Antibody mutations against an archaeal DUF2383 domain-containing protein

Target, a DUF2383 domain-containing protein from Archaea: MSDDMIKTLEEIVEAEKAMKTRFQRLAEKADTPEMRALFKELAAEEQNHERELGERLTALRLLRDG

Starting antibody Fv, numbered sequentially along each chain: VH: EVQLVESGGGLVQPGGSLRLSCAASGYTFSGNWMNWVRQAPGKGLEWVGDISGGLDIKNYNQNFKDRFTISRDKSKNTAYLQMNSLRAEDTAVYYCAREAESVSPLFALDYWGQGTLVTVSS VL: DIQMTQSPSSLSASVGDRVTITCRASESISLGGFTDLNWFQQKPGKAPKLLIYSASNLESGVPSRFSGSGSGTDFTLTISSLQPEDFATYYCHQAFGSPPAFGQGTKVEIK

In silico complex, binder last:
């Protein structure tokens, strides 16, 4: 159970990182200040998700490894 | 014509500091991302970090434990790599490489500078 | 973090040979039709040169004997008929995750 969950969370964390960097690039190329602000906010939200999931993943690994 | 020119490399003692420059021309610097990539002698390529040309957004390879700082000066179309607490393993050619101007392809490093050598030795 | 492993580390080949280099990601780097996998060629003393972007797209000015394929975790660079100017080191590069990463390189040498 925890090994499957750990693997799943690892995959989700990498997807969050991928979306963050995409939103960062889209912010650079946004046509309006409103779209730029949206993409910057979306990138920040992905970074928060990555951090939170990363913290949970660290805790799960410690429980698995003892 | 897109050109990237790195400068500022040289010999430095362990524990020292050095600032590299990447002067860009031939494209709109402030609308595009710049990357720093290094290559130790006889070794492969290692990503150091990146920076938006127009926004205050940058990302770092955590292997450098915040010893390196990336910045840019929009008025000079120049990116910088500040390297502190240098170690022998930081000896490498340092390249800057820009990302392609379009969103397709995103993240492609289509132009590179010639590189500047940093040697960290007693 | 997503690591890239290239194979082989080196190979020897003759002009005219078909050469295949593989690159494996530690986790999938394909999402929603996006695959940020690039291939670079580097000759001694020179900066890397972009050959292939997005796994299979040929960069402008690159000869059609170069091709890329793959998705998910397994990717290939193929040179259909090796030419004298193709003896170089080749790197794959994933810009999917953060941090991005290069493979360790594959040196193609004259047999």
């Amino acid at each position: 159970m925890s090994d499957d969950m750990i693997k799943t969370l690892e995959e989700i964390v990498e997807a969050e990182k991928a979306m963050k960097t995409r939103f960062q690039r889209l912010a650079e190329k946004a046509d309006t200040p409103e779209m730029r602000a949206l993409f910057k906010e979306l990138a920040a939200e992905e970074q928060n998700h990555e951090r939170e999931l990363g913290e949970r993943l660290t805790a799960l690994r410690l429980l698995r490894d003892g | 014509e897109v050109q990237l020119v790195e400068s500022g490399g040289g010999l430095v003692q362990p524990g020292g500091s050095l600032r590299l420059s990447c002067a860009a021309s031939g494209y709109t610097f402030s609308g595009n991302w710049m990357n720093w990539v290094r290559q130790a002698p006889g070794k492969g390529l290692e990503w150091v970090g990146d920076i938006s040309g127009g926004l205050d957004i940058k990302n770092y390879n955590q292997n450098f434990k915040d010893r390196f700082t990336i910045s840019r000066d929009k008025s000079k179309n120049t990116a910088y790599l500040q390297m502190n607490s240098l170690r022998a393993e930081d000896t490498a050619v340092y390249y800057c490489a820009r990302e392609a101007e379009s969103v397709s392809p995103l993240f492609a490093l289509d132009y590179w500078g010639q590189g500047t050598l940093v040697t960290v030795s007693s | 973090d997503i690591q890239m492993t290239q194979s082989p580390s080196s190979l020897s080949a003759s002009v005219g040979d078909r050469v295949t280099i593989t690159c494996r990601a530690s986790e999938s780097i394909s999402l929603g039709g996006f695959t940020d996998l690039n291939w670079f060629q580097q000759k001694p003393g020179k900066a890397p040169k972009l050959l292939i972007y997005s796994a299979s797209n040929l960069e402008s000015g690159v000869p059609s004997r170069f091709s890329g394929s793959g998705s998910g975790t397994d990717f290939t660079l193929t040179i259909s008929s090796l030419q004298p100017e193709d003896f170089a080191t080749y790197y794959c590069h994933q810009a999917f995750g953060s941090p991005p990463a290069f493979g360790q390189g594959t040196k193609v040498e004259i047999k």

All structures and binding changes described here were predicted by computer, not measured.

Step 1. Light Glu27→Tyr replaced a CDR-L1 carboxylate that sat near another negative charge, the target's Glu14. The variant was predicted to bind better. Tyr27 lay against target Glu10, Glu11 and Glu14 and hydrogen-bonded to Glu10, probably trading repulsion for a broad contact with this acidic stretch of helix. The variant became the parent sequence, the design to beat.

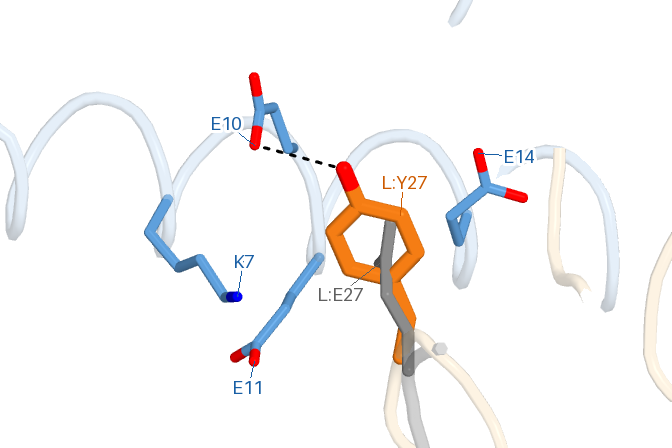
Light Glu27→Tyr beside target Lys7, Glu10, Glu11 and Glu14, with the old side chain gray, the new one orange and the target's residues blue. Throughout, dashed lines are the polar contacts of just the one model drawn; the text follows the consensus of the predictions, so the two can differ.

Step 2. Heavy Ser30→Lys/Asn32→Gln altered CDR-H1, where Ser30 grazed target Glu28 and Asn32 hydrogen-bonded to Glu28 and Lys29. Predicted binding was essentially unchanged, and the parent sequence stayed. Lys30 formed no salt bridge, and Gln32 made no lasting contact. Hydrogen bonds gained elsewhere, including one from heavy Trp33 to Glu28, may have offset the losses.

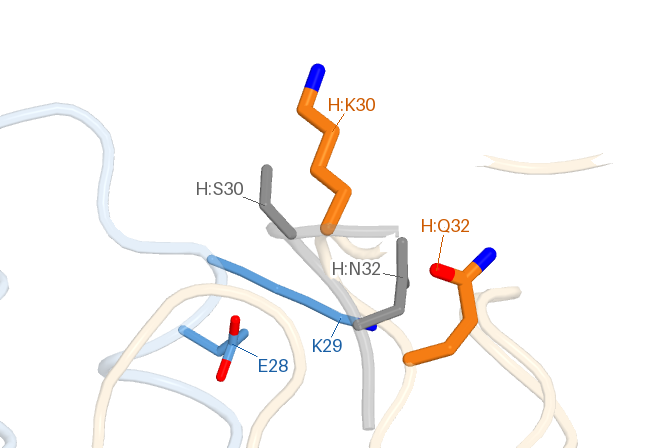
Heavy Ser30→Lys/Asn32→Gln near target Glu28 and Lys29.

Step 3. Heavy Trp33→Gln/Glu99→Trp came with light Phe34→Tyr. Trp33 had rested against target Gln24, Arg25 and Glu28, Glu99 had formed a salt bridge with Arg25, and Phe34 had touched Arg22. The combination was predicted to bind far worse and was dropped. It could not be placed reliably on the target. Removing both an aromatic surface and a countercharge from Arg25 was a plausible cause, though the mutations could not be judged separately.

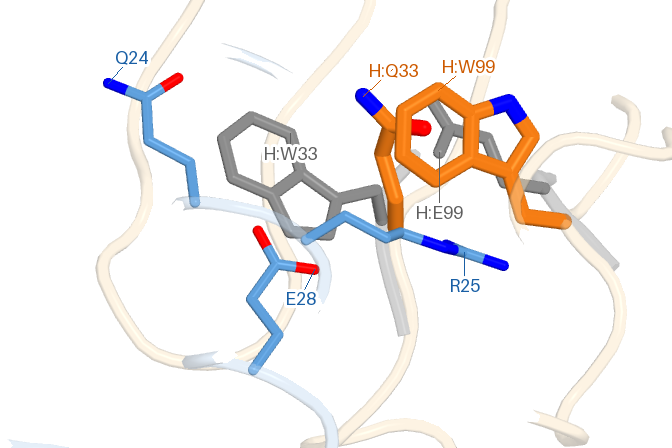
Heavy Trp33→Gln/Glu99→Trp with target Gln24, Arg25 and Glu28.

Step 4. Light Tyr27→Phe/Gly97→Ala removed the hydroxyl bonded to target Glu10 and enlarged a CDR-L3 glycine that only brushed Ala18. The pair performed about like the parent sequence in silico and was not kept. Phe27 still covered Glu10, Glu11 and Glu14, while Ala97 met Lys17 and Ala18. Either the hydroxyl mattered little or the added methyl group compensated for it.

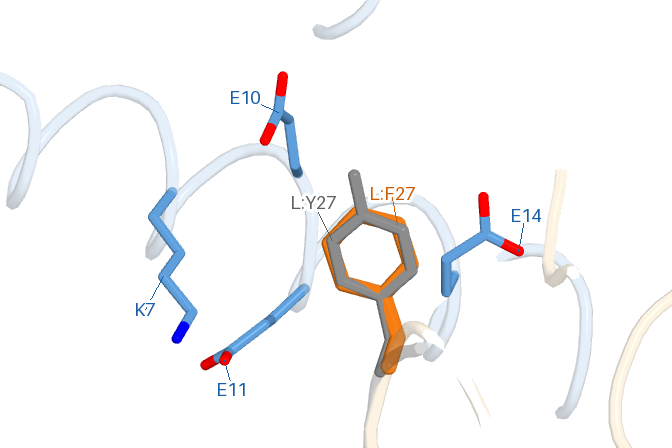
Light Tyr27→Phe beside target Lys7, Glu10, Glu11 and Glu14.

Step 5. Heavy Glu99→Tyr, alone, replaced the CDR-H3 acid paired with target Arg25. It was computed to be unfavorable and was discarded. Tyr99 leaned against Arg25, but the salt bridge was gone. Heavy Asn59 also lost its hydrogen bond to Gln24, while heavy Gly53 gained one to Glu28. An aromatic ring was apparently a poor substitute for negative charge here.

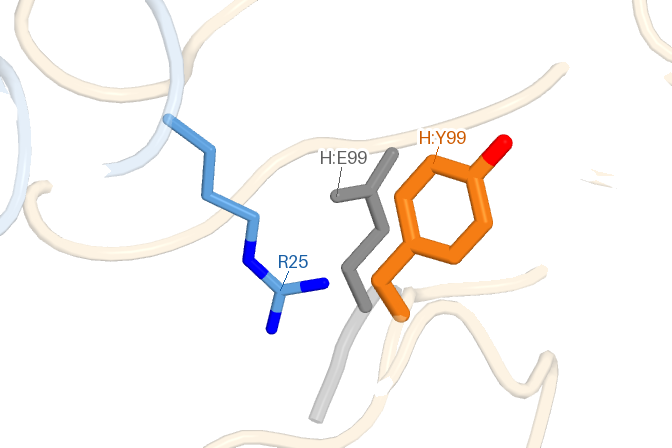
Heavy Glu99→Tyr next to target Arg25.

Step 6. Heavy Gly54→Arg/Phe107→Glu was combined with light Gly97→Ile. The Gly54 backbone had bonded to target Glu28, Phe107 had covered Thr21, Arg22 and Arg25, and Gly97 had skimmed Ala18. This variant underperformed badly in silico and was rejected. With no trustworthy complex to inspect, the cause remained uncertain. Bulky replacements for the glycines may have crowded the interface, or glutamate may have been poorly suited to a site of nonpolar contact.

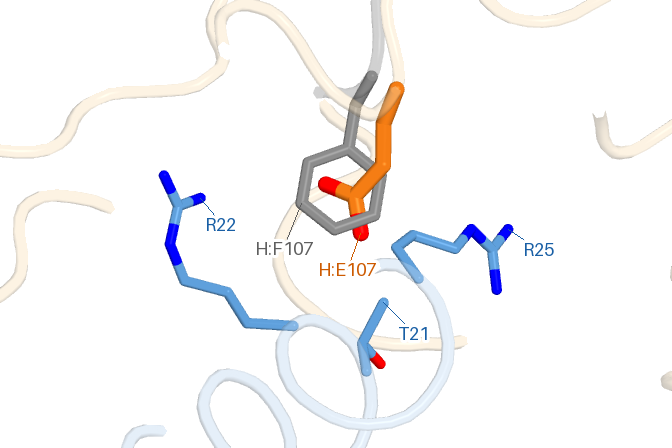
Heavy Phe107→Glu with target Thr21, Arg22 and Arg25.

Step 7. Heavy Trp33→Arg and light Leu31→His changed the ring lying across target Gln24, Arg25 and Glu28 and the leucine touching Met19. The design was predicted to bind much worse, so the parent sequence stood. No dependable binding arrangement emerged. Arginine could have been repelled by Arg25, and, as in step 3, position 33 had lost its ring, but the histidine may also have contributed.

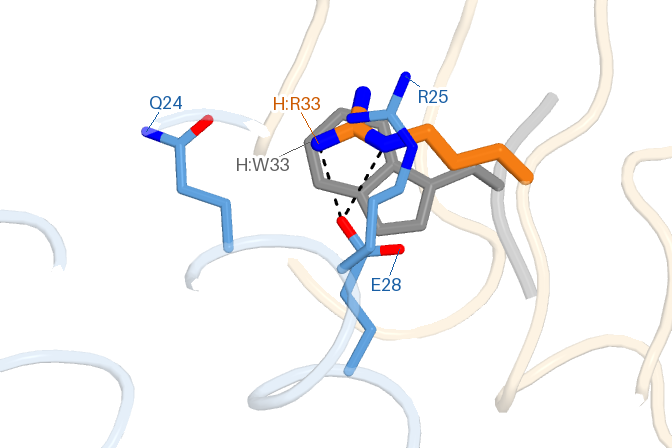
Heavy Trp33→Arg with target Gln24, Arg25 and Glu28.

Step 8. Heavy Ser52→Tyr and light Phe34→Trp enlarged a CDR-H2 residue hydrogen-bonded to target Glu28 and a CDR-L1 residue touching Arg22. Together they were computed to be strongly unfavorable and were set aside. The antibody's position on the target became uncertain. Crowding was a possible explanation, but this step could not show at which site.

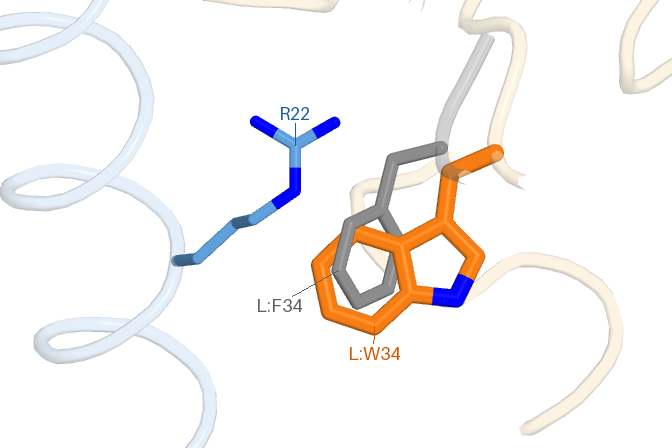
Light Phe34→Trp near target Arg22, with the variant overlaid on the earlier design's pose.

Step 9. Heavy Trp33→Tyr and light Ser98→Thr altered the ring over target Gln24, Arg25 and Glu28 and a serine at the fringe of Lys17 and Thr21. The computed effect was neutral, and neither was retained. Tyr33 touched the same residues as tryptophan, and Thr98 remained peripheral. Position 33 thus seemed to accept a smaller aromatic side chain.

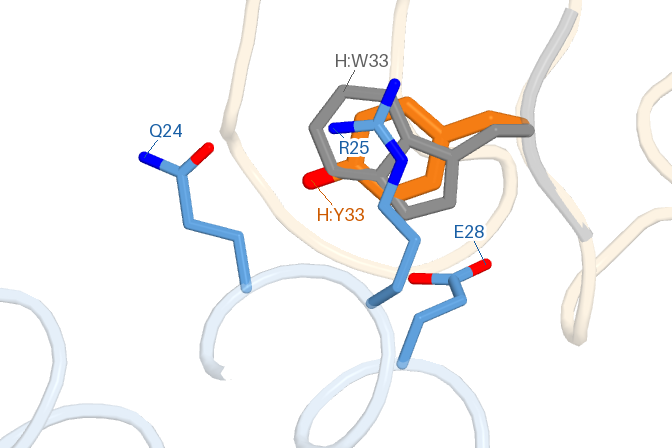
Heavy Trp33→Tyr against target Gln24, Arg25 and Glu28.

Step 10. Heavy Trp33→Phe/Ile57→Phe changed that ring again, along with a CDR-H2 isoleucine resting on target Gln24. The variant outperformed the parent sequence in silico and replaced it. Phe33 preserved the tryptophan's contacts, and Phe57 reached Ala27 as well as Gln24. The backbones of heavy Gly53 and Leu55 gained hydrogen bonds to Glu28, while heavy Ser52 lost its own, and light Leu31 and Phe34 loosened from the target. The pair may have seated CDR-H2 more snugly, but neither mutation could be credited alone.

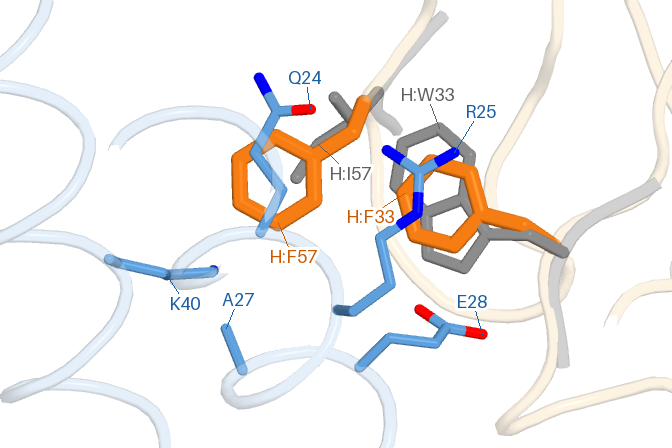
Heavy Trp33→Phe/Ile57→Phe among target Gln24, Arg25, Ala27, Glu28 and Lys40.

Step 11. Heavy Ser30→Glu/Asp50→Gln accompanied light Tyr27→Lys. Ser30 had lain at the edge of target Glu28, Asp50 had been salt-bridged to Arg25, and Tyr27 had covered Glu11 and Glu14. The variant was predicted to bind worse and went no further. Glu30 stayed marginal, Gln50 offered Arg25 only a hydrogen bond, and heavy Asn32, Phe33 and Ala100 lost contacts with Glu28 or Lys29. Lys27 gained a salt bridge to Glu14 but left Glu11. That new charge pair apparently could not repay the combined losses.

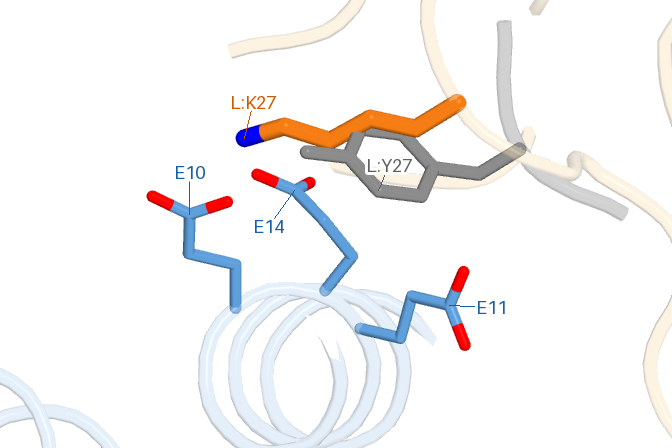
Light Tyr27→Lys beside target Glu10, Glu11 and Glu14.

Step 12. Heavy Asn32→His/Phe107→Ile was joined by light Gly97→Asn. Asn32 had hydrogen-bonded to target Glu28 and Lys29, Phe107 had spanned Thr21, Arg22 and Arg25, and Gly97 had hardly reached Ala18. The combination was computed to be favorable and became the parent sequence. His32 only grazed Glu28, and Ile107 kept just Arg25. Asn97, however, hydrogen-bonded to the side chain and backbone of Glu14 and nestled against Lys17 and Ala18. Nearby, light Phe96 reached Ala15, and light Ser98 moved its backbone hydrogen bond from Lys17 to Thr21. These CDR-L3 contacts were the likeliest source of the gain, although no variant isolated them.

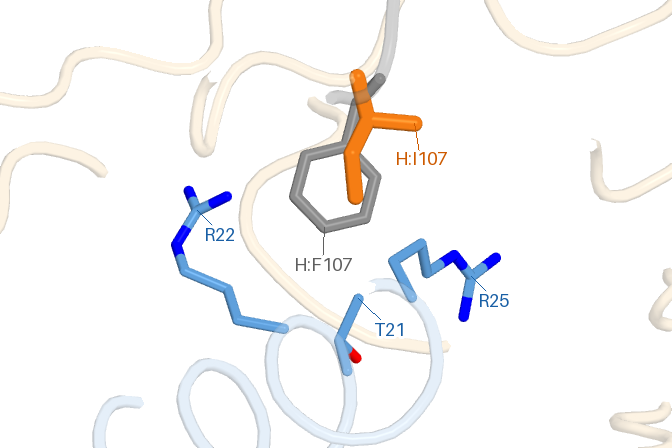
Heavy Phe107→Ile with target Thr21, Arg22 and Arg25.

Step 13. Light Phe34→Trp, alone this time, enlarged a ring that now made only glancing contact with target Arg22. Predicted binding stayed level, and the mutation was not adopted. Trp34 met Met19 and Arg22, but light Phe96 lost Ala15, possibly cancelling the benefit. This tolerance pointed toward heavy Ser52→Tyr as the problem in step 8, although the parent sequence had changed since then.

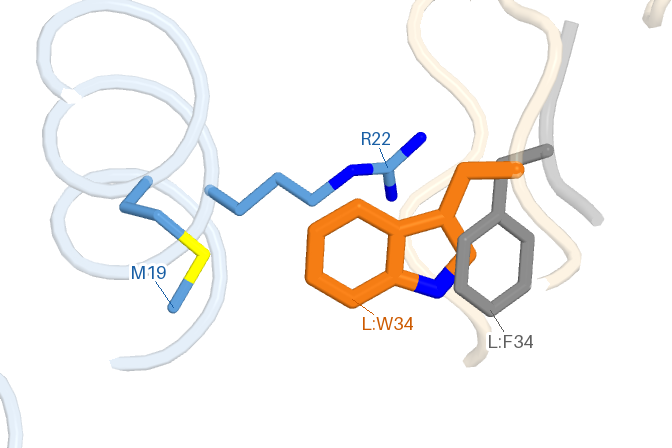
Light Phe34→Trp beside target Met19 and Arg22.

Step 14. Heavy Glu101→Asp/Val103→Ser changed CDR-H3 residues that met target Lys29, the first through its backbone and the second through its side chain. In silico the variant roughly matched the parent sequence, which remained in place. Asp101 only skirted Lys29 and Ser103 lost touch, while light Phe96 gained a backbone hydrogen bond to Arg22. The Lys29 contacts appeared to be modest or replaceable.

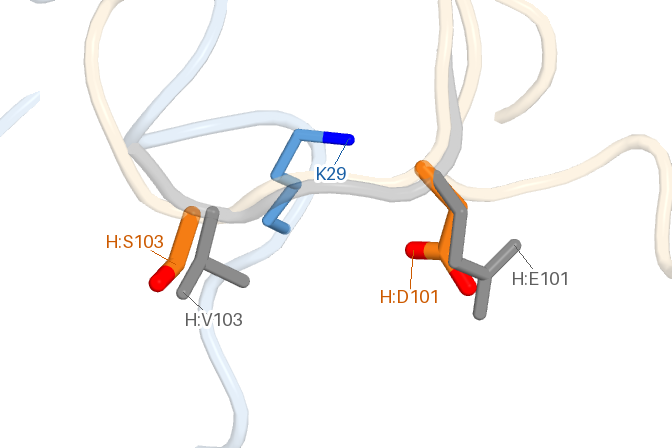
Heavy Glu101→Asp/Val103→Ser near target Lys29.

Step 15. Heavy Asp56→Gln/Glu101→Asp/Pro105→Tyr altered an aspartate with no consistent target contact, the glutamate whose backbone bonded to Lys29, and a proline against Arg22. No appreciable change in binding was predicted, and none was kept. Gln56 and Tyr105 stayed clear of the target, whereas Asp101 formed a salt bridge with Lys29. Heavy Val103 reached Leu26, and light Phe34 regained Arg22. The gains may simply have balanced the losses.

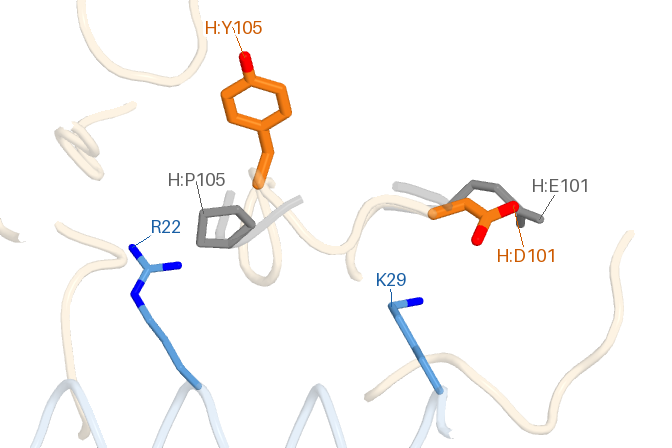
Heavy Glu101→Asp/Pro105→Tyr near target Arg22 and Lys29.

Step 16. Heavy Leu106→Ser and light Phe34→Trp changed residues that each just brushed target Arg22. The pair was computed to be neutral and was left behind. Ser106 made no stable contact, but Trp34 and heavy Ile107 settled against Arg22, and light Phe96 again lost Ala15. Different neighbors seemed able to cover this arginine with little net effect.

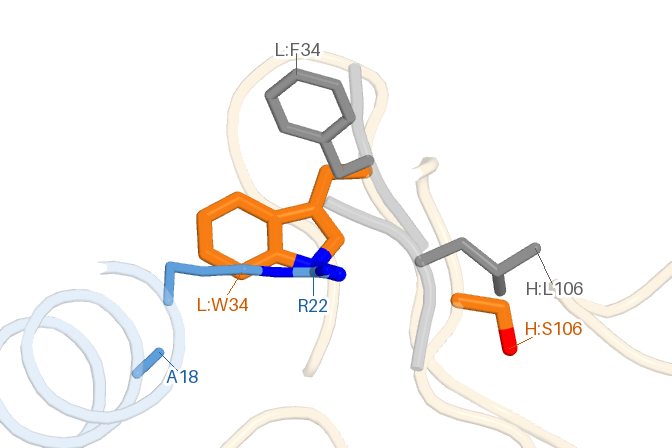
Light Phe34→Trp and heavy Leu106→Ser near target Ala18 and Arg22.

Step 17. Light Phe34→Trp/Ser98→Thr replaced the ring at the margin of target Arg22 and the serine whose backbone bonded to Thr21. The variant was predicted to bind about as well as the parent sequence and did not replace it. Trp34 lay against Arg22, and Thr98 added a side-chain hydrogen bond to Thr21. The contacts did not explain why these additions brought no gain.

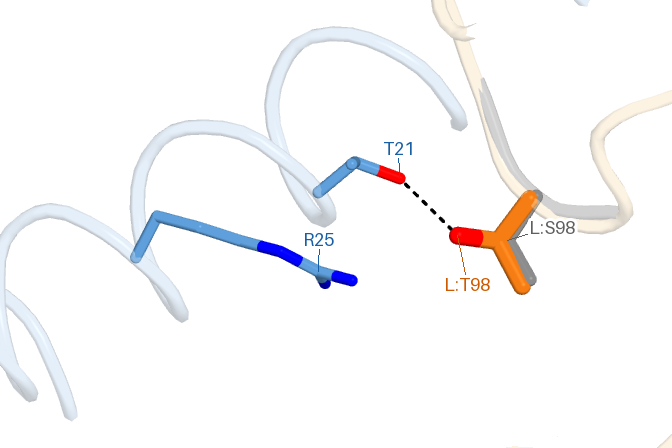
Light Ser98→Thr near target Thr21 and Arg25.

The best design came from step 12 and carried heavy Asn32→His/Trp33→Phe/Ile57→Phe/Phe107→Ile and light Glu27→Tyr/Gly97→Asn. It had a confidently modelled interface and was predicted to bind far better than the starting antibody.

Final sequence: VH: EVQLVESGGGLVQPGGSLRLSCAASGYTFSGHFMNWVRQAPGKGLEWVGDISGGLDFKNYNQNFKDRFTISRDKSKNTAYLQMNSLRAEDTAVYYCAREAESVSPLIALDYWGQGTLVTVSS VL: DIQMTQSPSSLSASVGDRVTITCRASYSISLGGFTDLNWFQQKPGKAPKLLIYSASNLESGVPSRFSGSGSGTDFTLTISSLQPEDFATYYCHQAFNSPPAFGQGTKVEIK

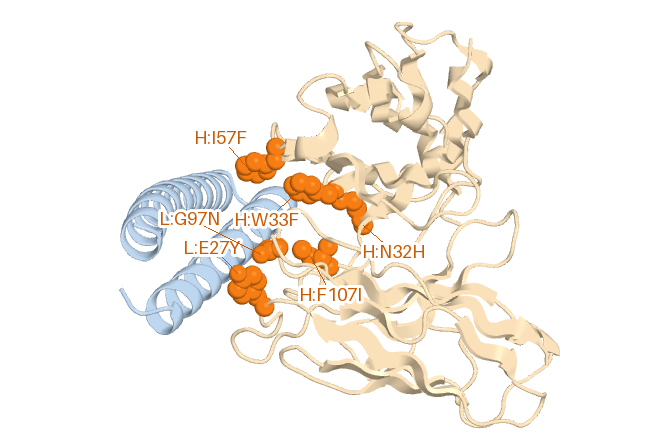
The whole final complex, with the target pale blue, the antibody pale orange and the side chains that differ from the start as orange spheres.

For this helical target, the predictions favored surrounding its Arg25 with acids at heavy 50 and 99, an aromatic ring at heavy 33 and a nonpolar side chain at heavy 107. In the best design, heavy Phe57 covered Gln24 and Ala27, the CDR-H2 backbone held Glu28, and light Asp36 and Asp1 paired with Arg22 and Lys17. Around the target's Glu10, Glu11 and Glu14, the predictions favored an uncharged ring at light 27, and the best design added a compact hydrogen-bonding asparagine at light 97.

They argued against an acid at light 27 and against neutralizing Arg25's partners. Less certainly, since these mutations came in groups, they disfavored glutamine or arginine at heavy 33, glutamate at heavy 107, and bulk at heavy 52, heavy 54 or light 97. Extra contacts with the target's Arg22, Thr21 or Lys29 brought no clear predicted benefit by themselves.